User: A histidine sits on a helix beside a hydrophobic patch and a strand in this Pseudomonadota esterase. What does a minibinder need there?

Target: MIVYIHGFLSSSLSVKAQLTQRWLAAQGREQEWVCPDLPPYPLEAMQILESIVQDAKEPPHLIGSSLGGFYATVLVARFRLKAVVVNPAVHPGLVLRPAVGLIKSFYGDQQYEFTQAHLQELHALDLPAPLYPEQILFMQERGDEVLDWQEGLAYYRACHQLVFAGGNHSFSRYSAVLDLMDHFFRD

Starting binder: MKRVANLQFEEDFSEFGIEIFRAMLEFIKNGGDLESLKKEIRKLLKKYIKENNLPGLTEDSYTFEIKDN

A model of the two together, with the target as the first chain:
């Protein structure tokens, strides 16, 4: 089972989520696909994700993009899962300060009120460093125009690291690395 | 001992980077000989240079490390 964890205000309709789902379907593995639509509220998102992990028959593998990479890192620490984090958000309680207020989902008509309390939820979840760093593969494109790739490099320094020159926040090479992610998950 | 693979590129050699990183992961899983991994990476480098006609690609185009945690 692969749980795909989308980024802030994103959804299961994102390009990377759809690429992952199609890649599993092409292998006859559609039943391994799990991608919950998460609210922007960190504790609610974590409750949904933890319920999925706790209800799974076997420990799932995680793919997390941006803020979803942050959630994946917290879940690895709590359940000792394997995760691939793709252009992950580091210390998102600082990064998402400008998002306080009325915000809108990228993939629909949903409006949310993002508050200072939600930033504090991110701070409370935030780990000083990843636990079980050998369980995490950090994938970064240095052309990321949204997040500082150097923050990711420093935070995930004890993890597996694959860092590409160029690219962008969406991770332009995503389809090319799916088989490598699958290889990392297999032991 | 828990090992991790670290691979970074100065230029865009994505296909080569994916092949190297896969070899590094296999090395970690199988508990192999580091000199054998280095030989495999050099072989992949030569193959990639030849197949893509990239005389500018060298061992200085990337940094790789197997780290002990």

Model: The binder pairs its first strand with target Q161 and V163, and lays its first helix against L180 and that histidine, H183. Numbers above 69 always belong to the target. Every structure and binding effect here is computed, not measured.

User: Each step modifies the incumbent, the best design so far. What does E11M+F21N do?

Model: Computed binding goes down sharply, leaving no reliable placement. E11 only grazes A165, whereas helix residue F21 rests against L137, Q161, L162 and L180. Small, polar asparagine probably suits those leucines poorly, though neither substitution is isolated.

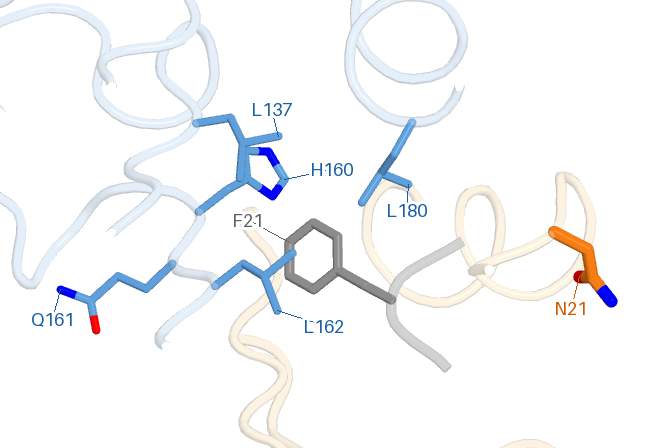
F21N overlaid on the earlier pose near L137, L162 and L180, with the old side chain gray, the new orange and target residues blue. Throughout, dashed lines are the polar contacts of just the one model drawn; only those that persist from model to model count as bonds in the text.

User: And A5Q+E26M?

Model: The calculation strongly disfavors it and finds no convincing complex. A5 bonds to H160 and Q161 through its backbone, and E26 hydrogen-bonds to H183. Glutamine may crowd the paired strands.

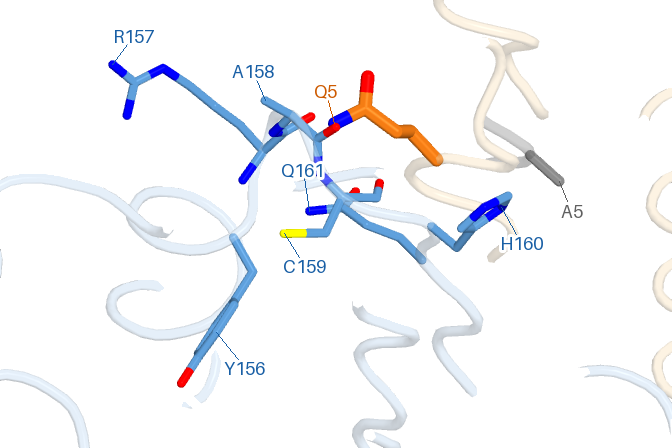
A5Q on the earlier pose, near H160 and Q161.

User: What about L7E+I18T?

Model: It is predicted to bind far worse, with no dependable pose. L7 pairs with Q161 and V163 and touches L162; I18 contacts A176, V177 and L180. Both substitutions add polarity where the target offers hydrocarbon, a likely penalty.

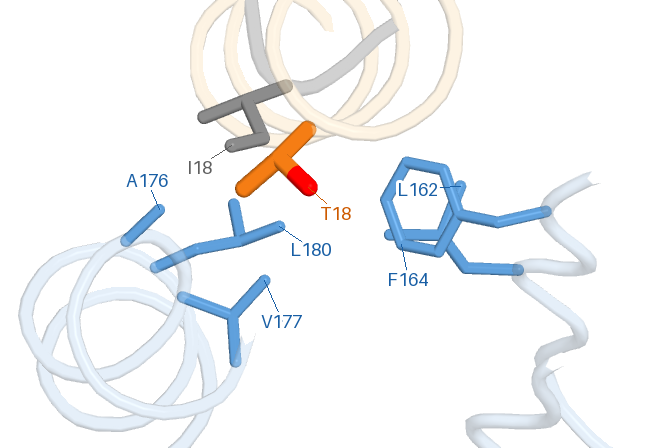
I18T on the earlier pose, near A176, V177 and L180.

User: How does L7R+F9E fare?

Model: It is far inferior by the score, and its placement is uncertain. Both original residues make backbone bonds with V163, so charges here may disturb the strand pairing.

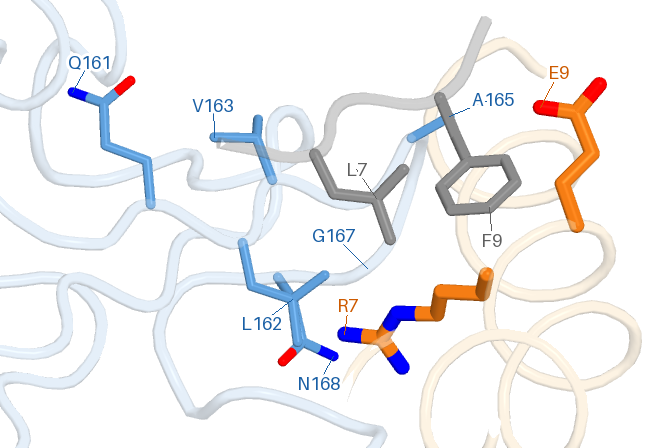
L7R+F9E on the earlier pose, near L162 and V163.

User: And N6Q+K43R?

Model: Computed binding goes up, making this the incumbent. N6 hydrogen-bonds to Q161; the longer Q6 still lies against Q161 but reaches the backbone of R157 and C159. Binder K29 also gains a bond to D187's backbone. Position 43, on the second helix, has no lasting target contact either way, so Q6 is the likelier contributor.

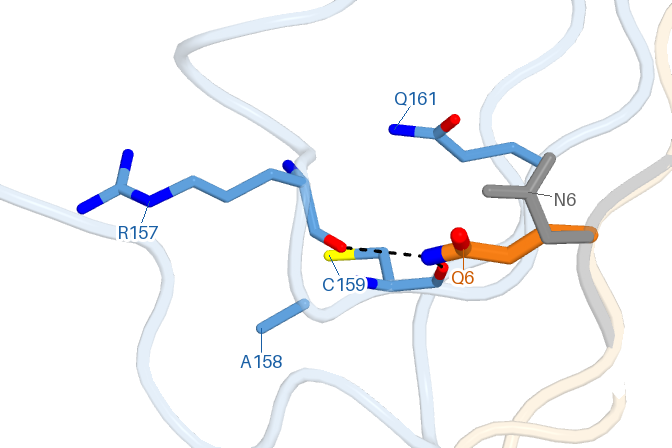
N6Q with R157, C159 and Q161.

User: What does L7R+F9Y do?

Model: Computed binding drops steeply, and no trustworthy pose emerges. Even with position 9 still aromatic, the outcome repeats, which casts suspicion on arginine replacing the leucine against L162.

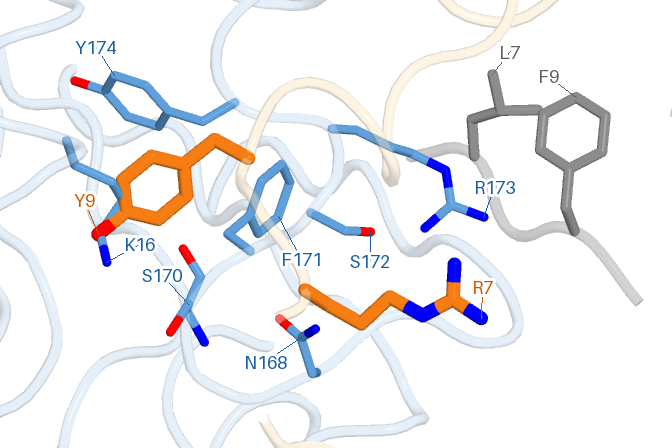
L7R+F9Y on the earlier pose, near target K16, F171 and R173.

User: And V4R+A5N?

Model: This pair is predicted to bind much worse, without a clear docking position. V4 nestles among E134, A158, C159 and H160, next to A5's backbone bonds. Larger polar side chains may not fit this stretch.

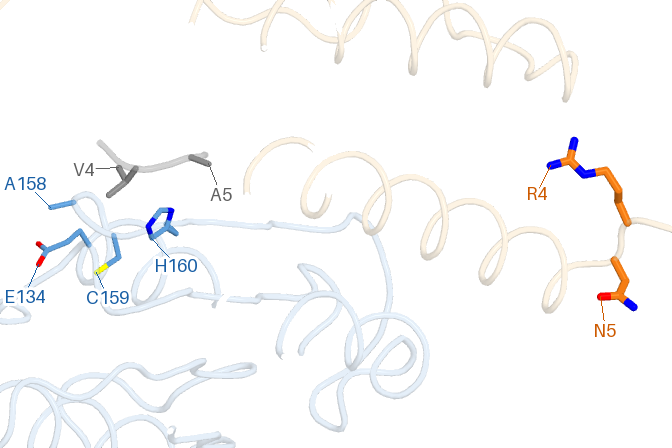
V4R+A5N on the earlier pose, near E134 and H160.

User: What about F21R+E26R?

Model: It is heavily disfavored by the calculation, which cannot place it reliably. Arginine replaces both the ring against the target's leucines and an acidic partner of H183. As with asparagine, losing hydrophobic packing at 21 is a plausible cause.

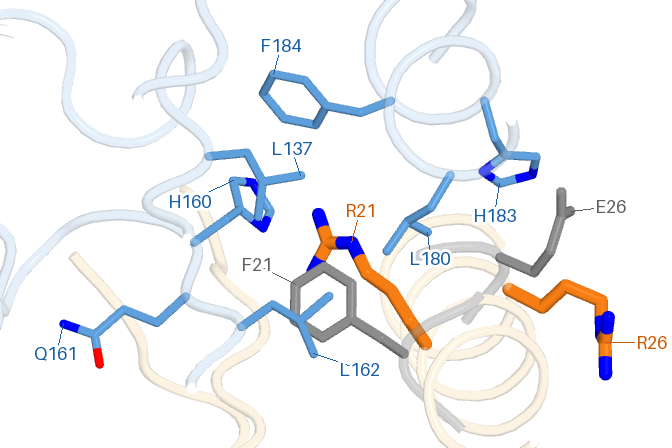
F21R+E26R with L137, L162, L180 and H183.

User: How about K2N+R22H?

Model: Computed binding is about level, so the incumbent stays. N2 still touches E134, shedding both a salt bridge to it and a like-charge approach to R80. H22 trades a hydrogen bond to H183 for packing against L180, while binder K29 loses its D187 bond and meets H183. These changes may cancel.

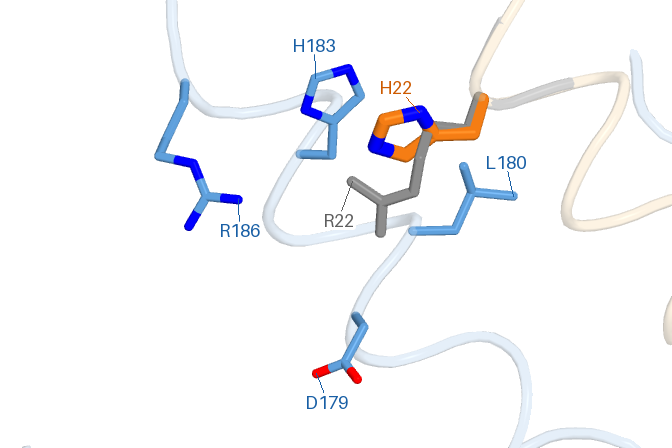
R22H with L180 and H183.

User: And V4T+E26P?

Model: It is much inferior by the score. T4 keeps most of valine's contacts and bonds to A158's backbone, but binder positions 22 and 26 both lose H183, and F21 loses Q161. Proline, lacking a backbone NH, probably distorts the helix.

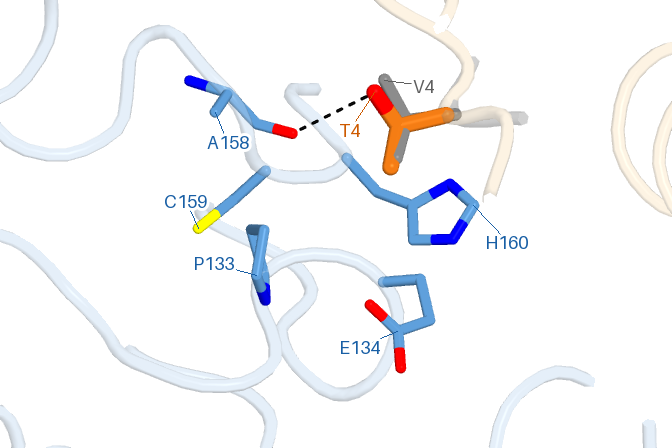
V4T with E134, A158 and H160.

User: What does V4H+S14M do?

Model: Computed binding goes down a long way. H4 bonds to the backbone of R157 and A158, while the binder's second strand loses its own bonds there, from K67 and N69. In the helix, M14 touches A176 but gives up serine's hydrogen bond to R173. Either exchange could be costly.

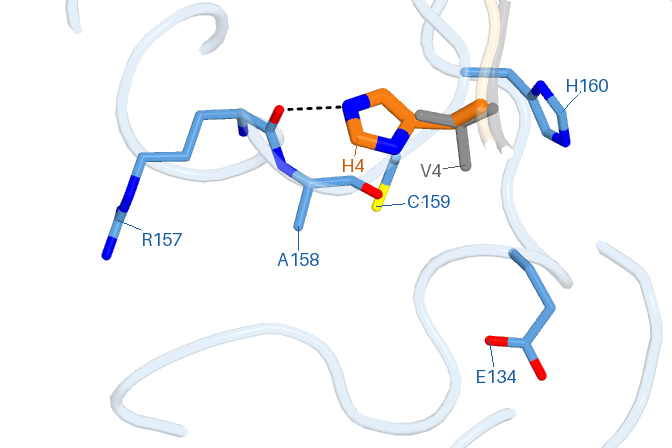
V4H with R157, A158 and H160.

User: And E11W+R22Q?

Model: It is predicted to bind worse. Loop residue 11 still only brushes A165, so tryptophan gains little. Q22 stays against H183 without arginine's hydrogen bond, but histidine also lacks that bond in a neutral step, so the contacts leave this decline unexplained.

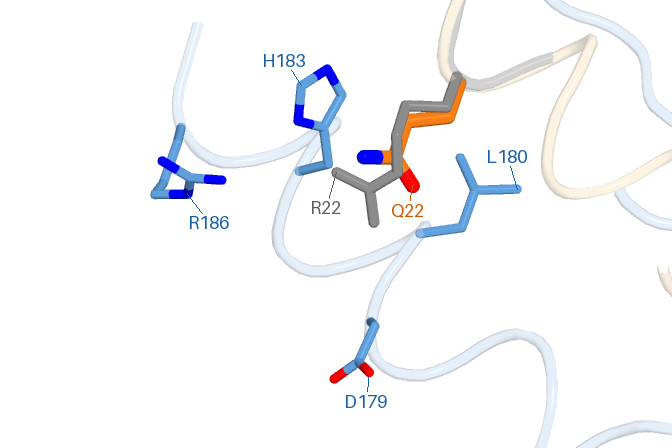
R22Q with L180 and H183.

User: What about R22Y+E26Q?

Model: The calculation has no real preference, and the incumbent remains. Y22 lies against L180 and H183 and bonds to the backbone of D179 and L180. That may offset Q26 nearly losing H183 and binder K29 losing its D187 bond.

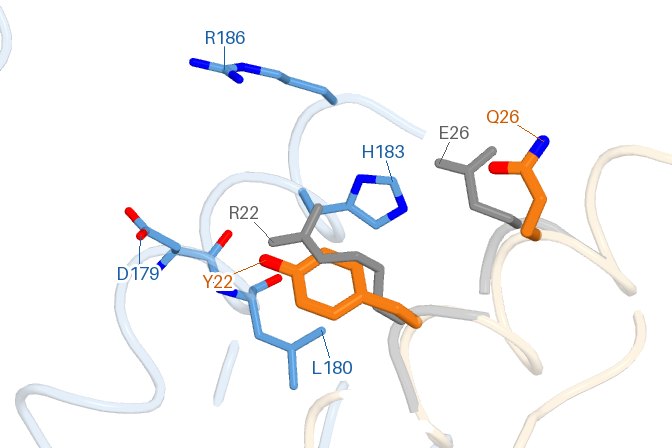
R22Y+E26Q with D179, L180 and H183.

User: How does F9M+E26D fare?

Model: It is superior by the score and becomes the incumbent. M9 loses a backbone bond to R142 but extends the strand pairing from V163 to A165 and rests on F164, perhaps because methionine is flexible. The shorter D26 retains the hydrogen bond to H183. Binder Q8 gains a bond to R142, and N69 packs against A158. Neither substitution can take sole credit.

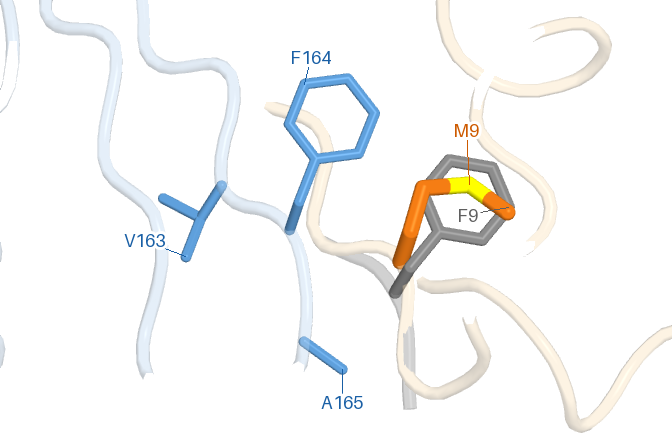
F9M with V163, F164 and A165.

User: And Q6E+K67D?

Model: The calculation strongly disfavors it, yielding no credible pose. Q6 bonds to the backbone of R157 and C159, and K67 to that of R157. Carboxylates cannot donate hydrogen bonds to backbone carbonyls, which probably explains the loss.

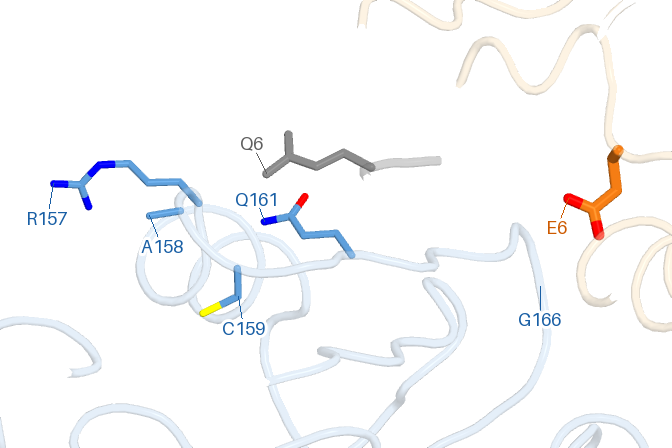
Q6E on the earlier pose, near R157 and C159.

User: What about Q8T+S14T?

Model: It is predicted to bind about equally, and is not kept. T8 remains against V163 without the bond to R142, and T14 preserves the hydroxyl's bond to R173, so threonine seems an adequate stand-in.

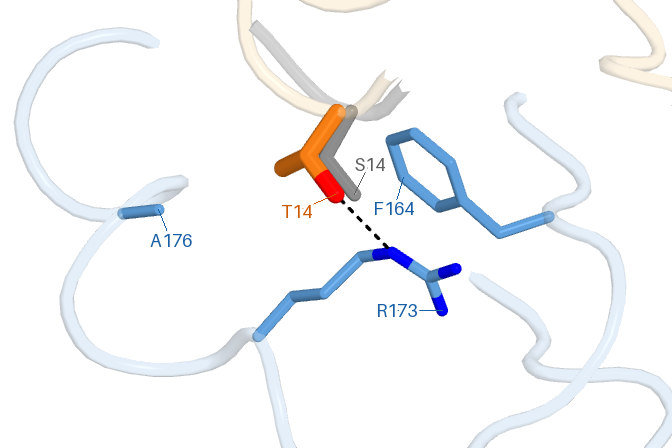
S14T with F164, R173 and A176.

User: And E10N+N69L?

Model: Computed binding hardly moves, leaving the incumbent in place. Loop residue 10 swaps its R142 salt bridge for a backbone bond, and binder Q8 loses R142. L69 gives up a bond to A158's backbone but packs against E134 and A158, possibly compensating.

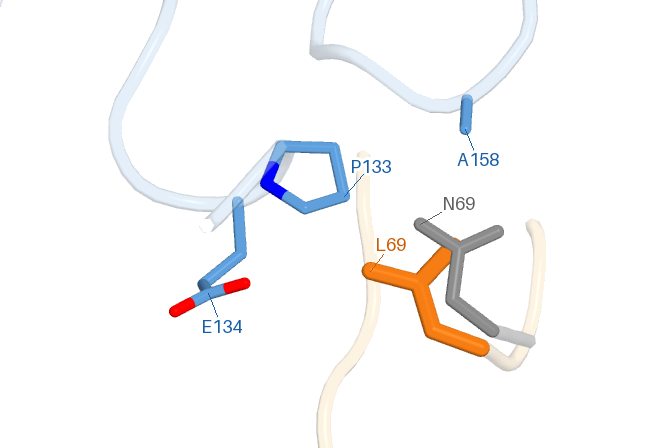
N69L with P133, E134 and A158.

User: Which design is best overall?

Model: The one carrying N6Q+F9M+E26D+K43R. It is predicted to bind far better than the start, with a confidently modelled interface.

Final binder: MKRVAQLQMEEDFSEFGIEIFRAMLDFIKNGGDLESLKKEIRRLLKKYIKENNLPGLTEDSYTFEIKDN

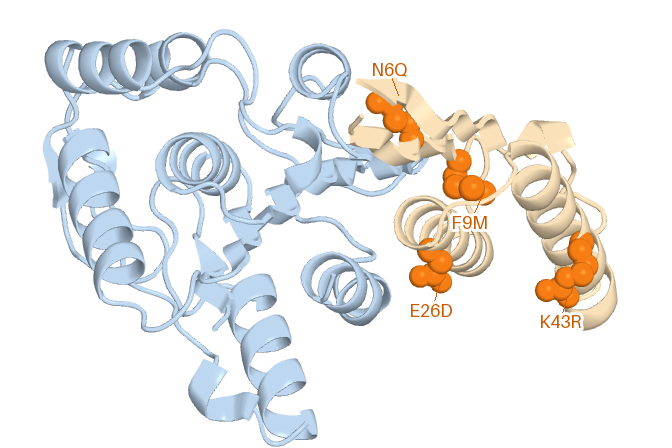
The final complex, with the target pale blue, the binder pale orange and the substituted side chains as orange spheres.

User: What does this target want from a binder?

Model: The predictions favor a strand paired along Q161 to A165, with small residues at binder positions 4 and 5, leucine at 7 and methionine at 9. Hydrogen-bond donors at 6 and 67 suit the target backbone around R157. On the helix, they favor hydrophobic I18 and F21 against the patch around L180, a small hydroxyl at 14 for R173, and aspartate at 26 for H183. Positions 2, 8, 10, 22 and 69 appear more tolerant.

Designs with charged or polar residues at 7, 18 or 21, bulk at 4 or 5, acids at 6 and 67, or proline in the helix are disfavored. Because the substitutions come in pairs, each single-position preference remains an inference.